Nanobody design against the Gleimia ATP synthase delta/epsilon subunit

Target, the beta-sandwich domain protein of this subunit: MKTANMLQVEVVTRKAQLWSGNATSVVVPAADGDLGILPKREPILAVLRAGTIRLDSESEGRLEFQVTGGFVSVDADFVTVVAEDGHML

Starting nanobody, numbered sequentially along the chain: DVQLVESGGGLVQPGGSLRLSCAASGDSISGYVVGWYRQAPGKQRELVATILPDGITAYADSVKGRFTISRDNAKNTVYLQMNSLRPEDTAVYYCNALKVLSRGRPLDYWGQGTLVTVSS

Computed backbone of the complex, before any changes:
């Protein structure tokens, strides 16, 4: 059951799921600068550069992931980050 | 398993056009995120264009306005139309099909690549 004003987030690489959970916000290193994602945003697909993904999780506090590139898909408060490679910091 | 075969690469002059095809077999790619990647000698592989199952697309800044990704699920094929080609577009182009699962490692399939050379 999704909590109101929360994002449902998956962060995966091609080899593994790095994290799955709910968050109040996600910031991703989009190609033209950091992109902030909040609940109820319009659908978006964006290409990522190497950099740091930051999210404010519901239950685990602020989490960070280092990635080498990839893309992010946002639709109906589902956020899927697909990284070429990466790890949780 | 999904097998991907790229075609349509070749030698073209600057300003020219090519259309790449990625033909899939073994399973339908209608549920996959499909992307075109490229790798020039001595450089890291980079995402060029990607298309979701529902048709939403995204492009690397270096190709926006020049390249178009599209999918034809009836033919189980994804295309990359490349216009206004430049020498810096020279690379091996790879097709990738990725499906994120509810748990575990995503399904991740690659083609063998097709060479695009842009040179006068």
């Amino acid at each position: 059951m999704k909590t109101a004003n929360m994002l449902q987030v998956e962060v995966v690489t091609r080899k593994a799921q790095l994290w799955s959970g709910n968050a109040t916000s996600v910031v991703v290193p989009a190609a033209d600068g950091d992109l902030g994602i909040l609940p109820k945003r319009e659908p978006i697909l964006a290409v990522l550069r190497a950099g740091t993904i930051r999210l404010d999780s519901e239950s685990e506090g602020r989490l960070e992931f280092q990635v080498t590139g990839g893309f992010v898909s946002v639709d109906a408060d589902f956020v899927t980050v697909v990284a070429e490679d990466g790890h949780m910091l | 398993d999904v097998q991907l075969v790229e075609s349509g690469g070749g030698l073209v002059q600057p300003g020219g056009s090519l259309r790449l095809s990625c033909a899939a077999s073994g399973d339908s790619i209608s549920g996959y995120v499909v992307g075109w990647y490229r790798q020039a000698p001595g450089k890291q592989r980079e995402l060029v264009a990607t298309i979701l199952p529902d048709g939403i697309t995204a492009y690397a800044d270096s190709v926006k306005g020049r390249f178009t990704i599209s999918r034809d699920n009836a033919k189980n094929t994804v295309y990359l139309q490349m216009n206004s080609l430049r020498p810096e577009d020279t690379a091996v182009y790879y097709c990738n099909a990725l499906k994120v699962l509810s748990r575990g490692r995503p399904l991740d399939y690659w083609g063998q690549g097709t060479l695009v050379t842009v040179s006068s």

Every structure and binding effect described here is a computational prediction, not a measurement.

Round 1. Predicted affinity for the variant combining V33H, L98F, V100P and D108E goes down. In the starting baseline, binder Val33, Leu98 and Val100 rest against target Phe71, Val82 and Thr80 respectively. Leu98 also touches target Arg14, which forms a salt bridge with binder Asp108. The variant has no reliable pose, and no single mutation can be blamed.

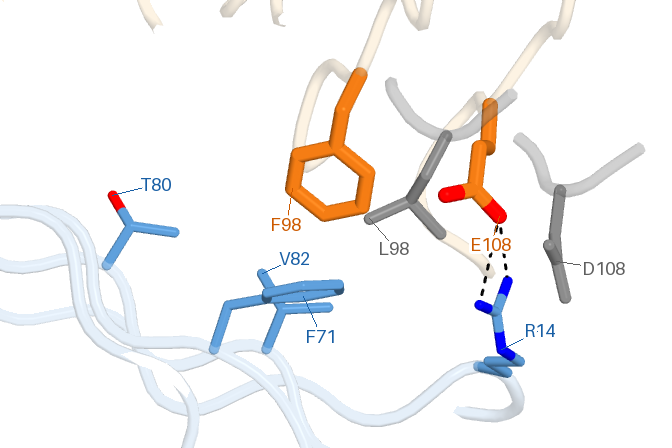
L98F and D108E near target Arg14, Phe71, Thr80 and Val82, with old side chains gray, new ones orange and target residues blue. Throughout, dashed lines are the polar contacts of just the one model drawn; the text counts only contacts that most of the models share.

Round 2. If A58I, L98F, L101K and R105I were made together, binding would probably be severely compromised. In the baseline, binder Ala58 meets target Leu45, Leu101 grazes target Glu10, and Arg105 lies against target Lys15. These change along with the Leu98 contacts, and without a dependable model their effects cannot be separated.

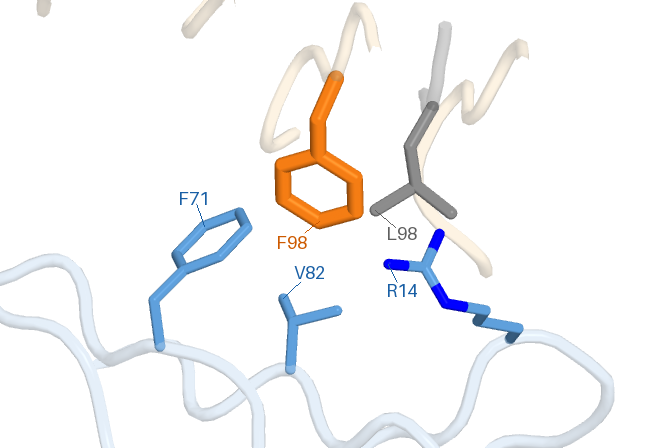
L98F beside target Arg14, Phe71 and Val82.

Round 3. For V100Y, the predicted call is reduced binding. Binder Val100 in CDR3 sits against target Thr80, while the tyrosine variant cannot be placed with confidence. The site may lack room for an aromatic ring.

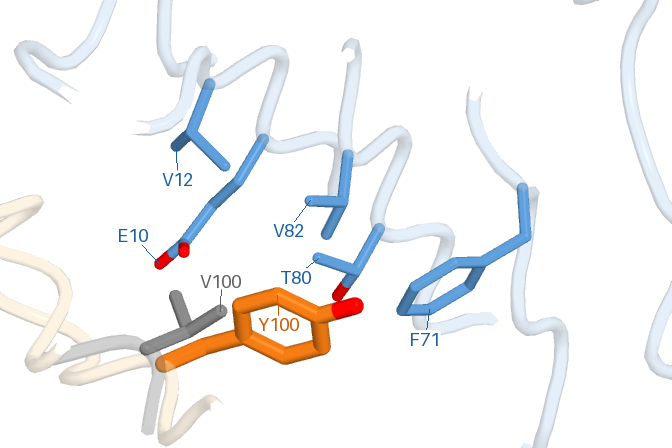
V100Y with target Glu10, Val12, Phe71, Thr80 and Val82.

Round 4. The modelled interaction between the target and the Y59W variant suffers. Binder Tyr59 in CDR2 only brushes target Val47, and tryptophan leaves the pose uncertain. So light a contact does not explain the loss.

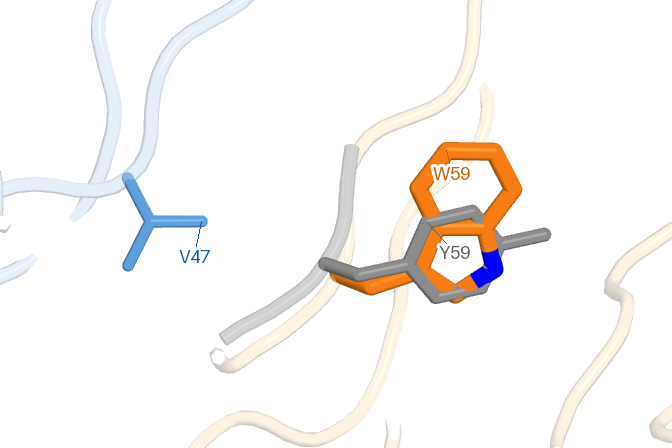
Y59W near target Val47.

Round 5. Predicted affinity for the D108N variant drops sharply. Binder Asp108 in CDR3 lies against target Arg14 and pairs with its positive charge. Asparagine is nearly the same size but neutral, and yields no trustworthy pose, which suggests that the charge matters.

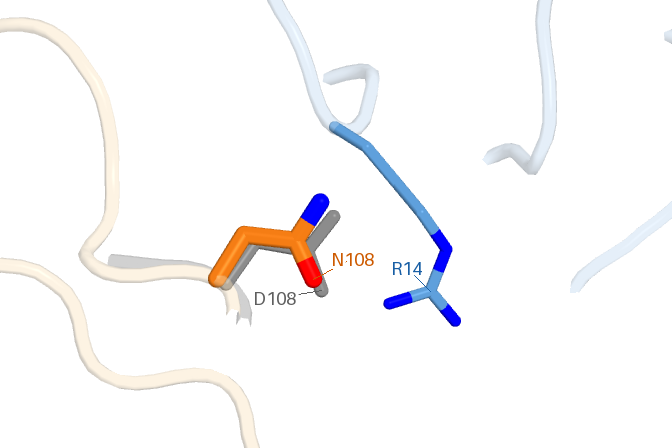
D108N, overlaid on the baseline pose, beside target Arg14.

Round 6. With I56L, binding would probably improve. Binder Ile56 in CDR2 contacts target Leu45, and leucine keeps that contact while also reaching target Ile44. Binder Ala58 additionally settles against target Ala46. Moving the side-chain branch away from the backbone seems to suit this hydrophobic strand. The I56L variant becomes the baseline.

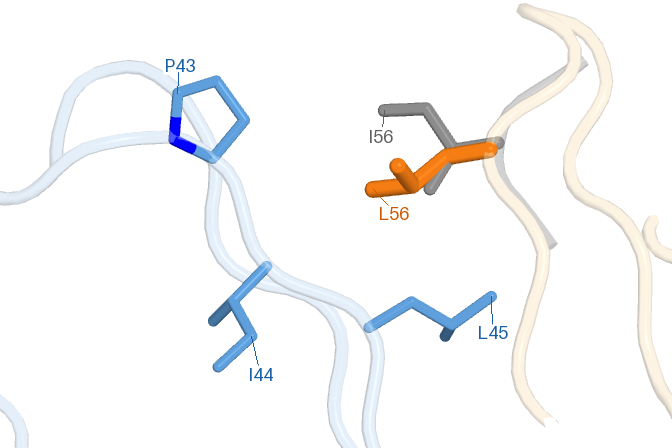
I56L alongside target Pro43, Ile44 and Leu45.

Round 7. Taken together, T50S, L98N, V100A and R105L are predicted to reduce binding greatly. Binder Thr50 normally covers target Leu45, and Val100 now meets target Val12 as well as Thr80. Both are trimmed, while Leu98 turns polar and Arg105 loses its charge. Lost nonpolar packing is a plausible cause, but there is no reliable pose to check.

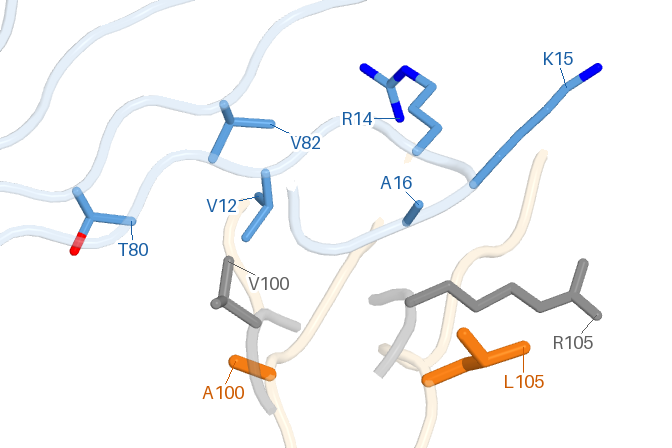
V100A and R105L, overlaid on the baseline pose, with target Val12, Arg14, Lys15 and Thr80.

Round 8. The computed interaction with the T50W variant suffers badly. Binder Thr50 in CDR2 fits against target Leu45, whereas tryptophan gives no convincing complex. Its large ring system probably cannot fit where the compact threonine does.

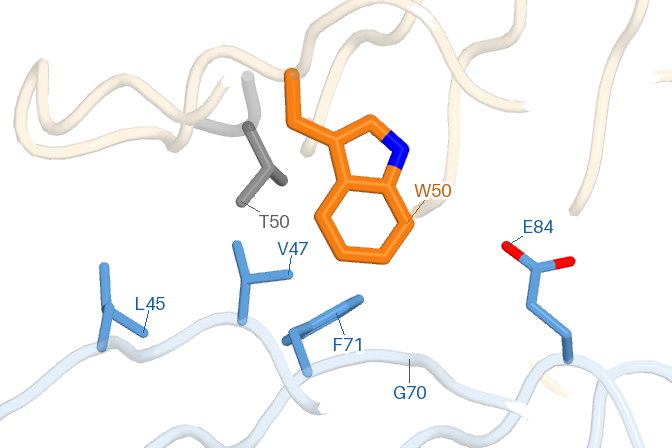
T50W among target Leu45, Val47, Gly70, Phe71 and Glu84.

Round 9. Predicted affinity for the L98Q variant falls steeply. Binder Leu98 in CDR3 lies against target Val82 and Arg14, and glutamine leaves the binding mode unresolved. A polar amide is likely a poor partner for the nonpolar valine, a reading that also fits the earlier variant containing L98N.

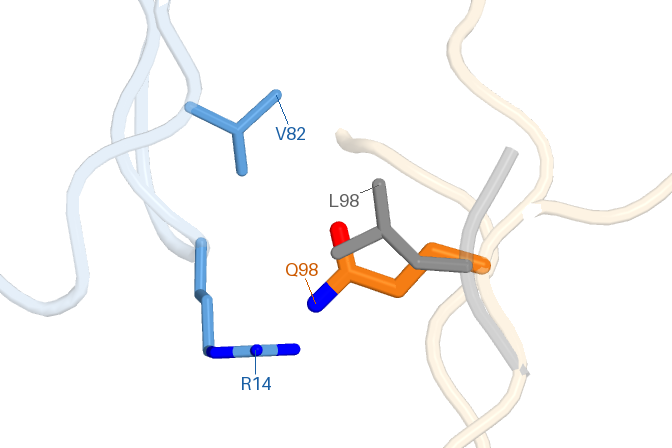
L98Q, overlaid on the baseline pose, near target Arg14 and Val82.

Round 10. If R105H were made, binding would probably be compromised. Binder Arg105 rests along target Lys15, but histidine only skims Lys15 and Ala16. Binder Pro106 also loses target Thr13, although Leu98 picks up target Phe71. The shorter side chain may leave this stretch of CDR3 less well seated.

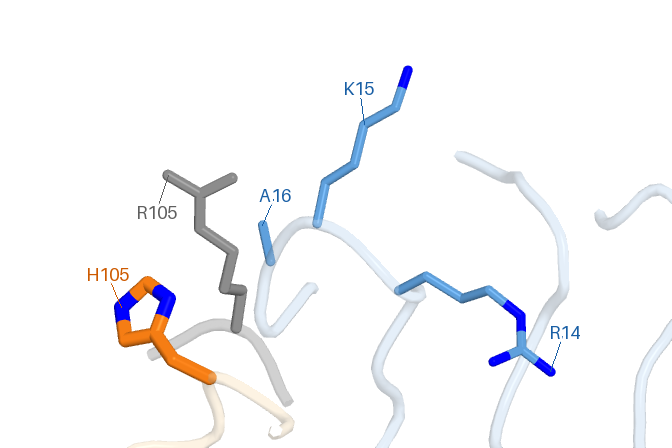
R105H near target Arg14, Lys15 and Ala16.

Round 11. The prediction for Y59L is weaker binding. Like tyrosine, leucine at binder position 59 makes only glancing contact with target Val47, but neighboring Ala58 loses target Ala46. With both tryptophan and leucine faring worse, Tyr59 may act indirectly by holding CDR2 in shape.

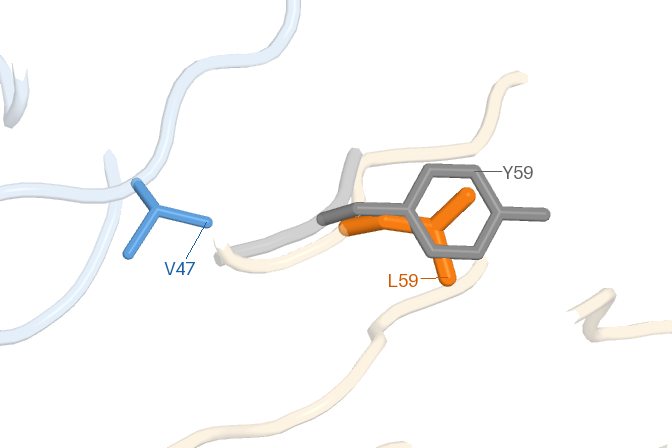
Y59L near target Val47.

Round 12. The predicted interaction suffers heavily when L52W, D54A, T57S and L98F are combined. Binder Trp52 extends from target Leu45 to Phe71 and Ser73, and Phe98 adds target Val12. Ala54 removes a like-charge approach to target Asp75, while Ser57 grazes Leu45 as threonine did. However, binder Leu47, Val100 and Pro106 lose target Phe71, Thr80 and Thr13 respectively. The larger rings may gain their contacts at the expense of others, though no mutation is isolated.

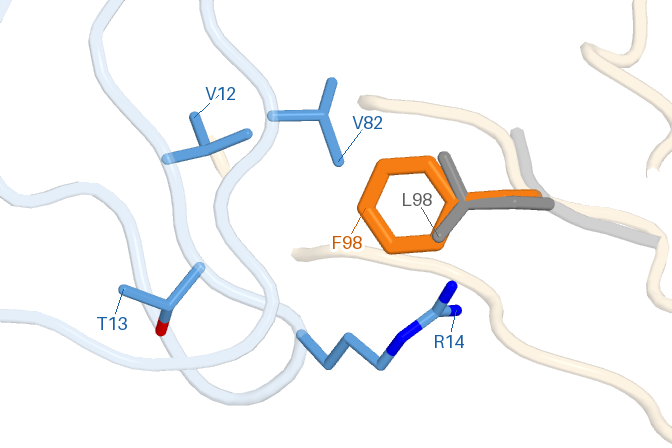
L98F with target Val12, Thr13, Arg14 and Val82.

Round 13. Predicted affinity for the D54R variant goes up. Binder Asp54 in CDR2 sits close to target Asp75, another negative charge, whereas arginine forms a salt bridge with it. Binder Pro106 also gains contact with target Val12. Relief of the repulsion, the new ion pair, or both could account for the gain. D54R joins I56L in the baseline.

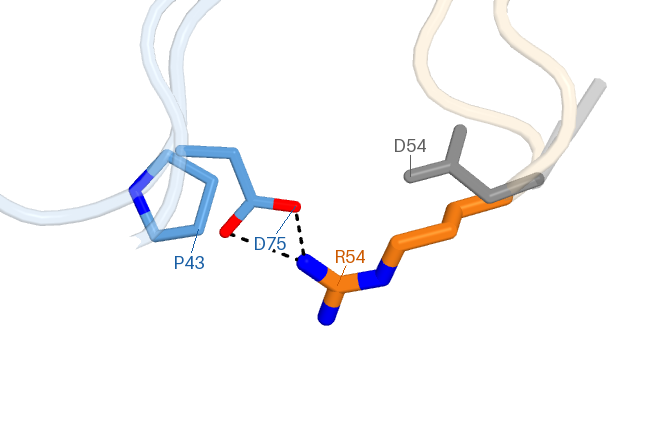
D54R near target Pro43 and Asp75.

Round 14. If D108Y were made, binding would probably be badly compromised. Tyrosine removes the charge that pairs binder Asp108 with target Arg14 and adds bulk, and no dependable pose emerges. As with D108N, losing the salt bridge is the likely cause.

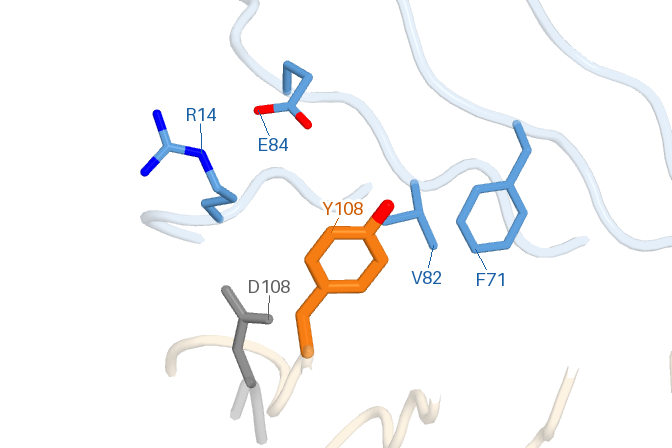
D108Y with target Arg14, Phe71, Val82 and Glu84.

Round 15. For G31R, L52A, R54N and P106I together, the predicted call is enhanced binding. Binder position 31 in CDR1 has no stable target contact before or after. Ala52 keeps target Leu45 but releases Ser73, and Asn54 trades the salt bridge for light contact with target Pro43 and Asp75. Ile106 keeps target Arg14 but leaves Val12 and Thr13. Elsewhere, binder Leu98, Val100 and Arg105 lose target Arg14, Val12 and Lys15 respectively. In the framework, binder Asp61 now meets target Ala31, and Lys64 forms a salt bridge with target Asp32. These framework gains may outweigh the losses, but no one mutation can be credited. All four enter the baseline.

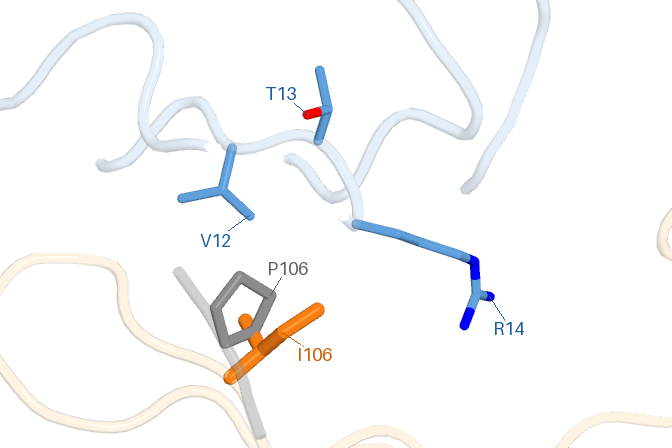
P106I beside target Val12, Thr13 and Arg14.

Round 16. The modelled interaction between the target and the V33L variant suffers. Leucine at this CDR1 position contacts target Phe71, as valine does. Binder Val100 regains target Val12, and Arg103 gains a backbone hydrogen bond with target Gln17. However, binder Ala52, Asp61 and Asp108 lose their packing against target Leu45, Ala31 and Arg14 respectively. The longer side chain may nudge the binder out of place, and Val33 stays.

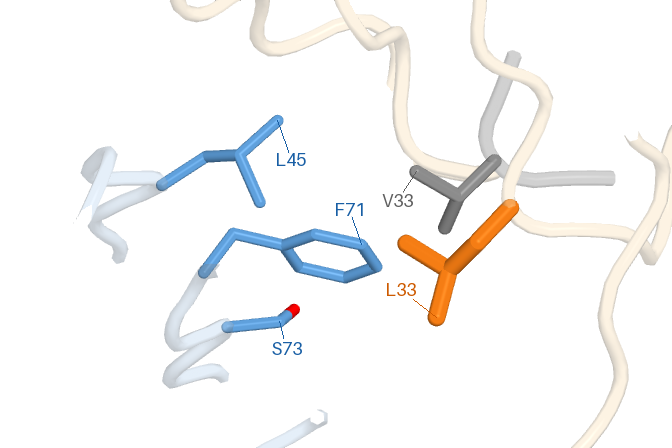
V33L with target Leu45, Phe71 and Ser73.

The best design is the round 15 baseline, which differs from the start by G31R, L52A, D54N, I56L and P106I. It has a confidently modelled interface and is predicted to bind far better than the starting nanobody.

Final sequence: DVQLVESGGGLVQPGGSLRLSCAASGDSISRYVVGWYRQAPGKQRELVATIAPNGLTAYADSVKGRFTISRDNAKNTVYLQMNSLRPEDTAVYYCNALKVLSRGRILDYWGQGTLVTVSS

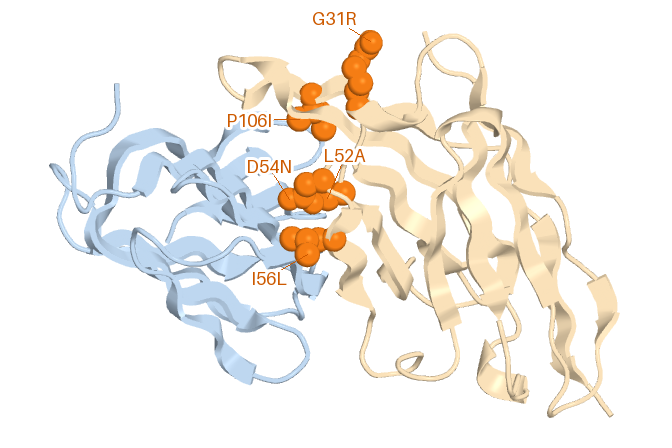
The final complex, with the target pale blue, the binder pale orange and side chains that differ from the start as orange spheres.

The predictions favor a binder that surrounds target Arg14. Binder Asp108 supplies the salt bridge, Tyr37 and Asn96 supply hydrogen bonds, and Ile106 and Trp110 pack against it. Neutral replacements for Asp108 are strongly disfavored, and glutamate was tried only in combination. Target Glu84 is held by binder Tyr37 and Arg45.

On the nonpolar surfaces, the predictions favor small to medium side chains. Binder Thr50, Ala52, Leu56 and Ala58 cover target Leu45, with leucine preferred to isoleucine at 56. Binder Val33 and Leu47 meet target Phe71, while Leu98 and Val100 meet target Val82 and Thr80. Extra bulk at binder positions 33, 50 and 100 is disfavored, as is a polar side chain at 98. Binder Tyr59 and Arg105 fare better than their replacements, even though neither makes a firm contact in the final model.

Near target Asp75, the predictions favor avoiding a negative charge at binder position 54. Arginine helps on its own, but the best design carries asparagine, so a salt bridge there appears optional. That design also reaches the target's Ala31–Asp32 loop through binder Asp61 and Lys64, with the lysine balancing Asp32 while Asp61 remains a nearby like charge.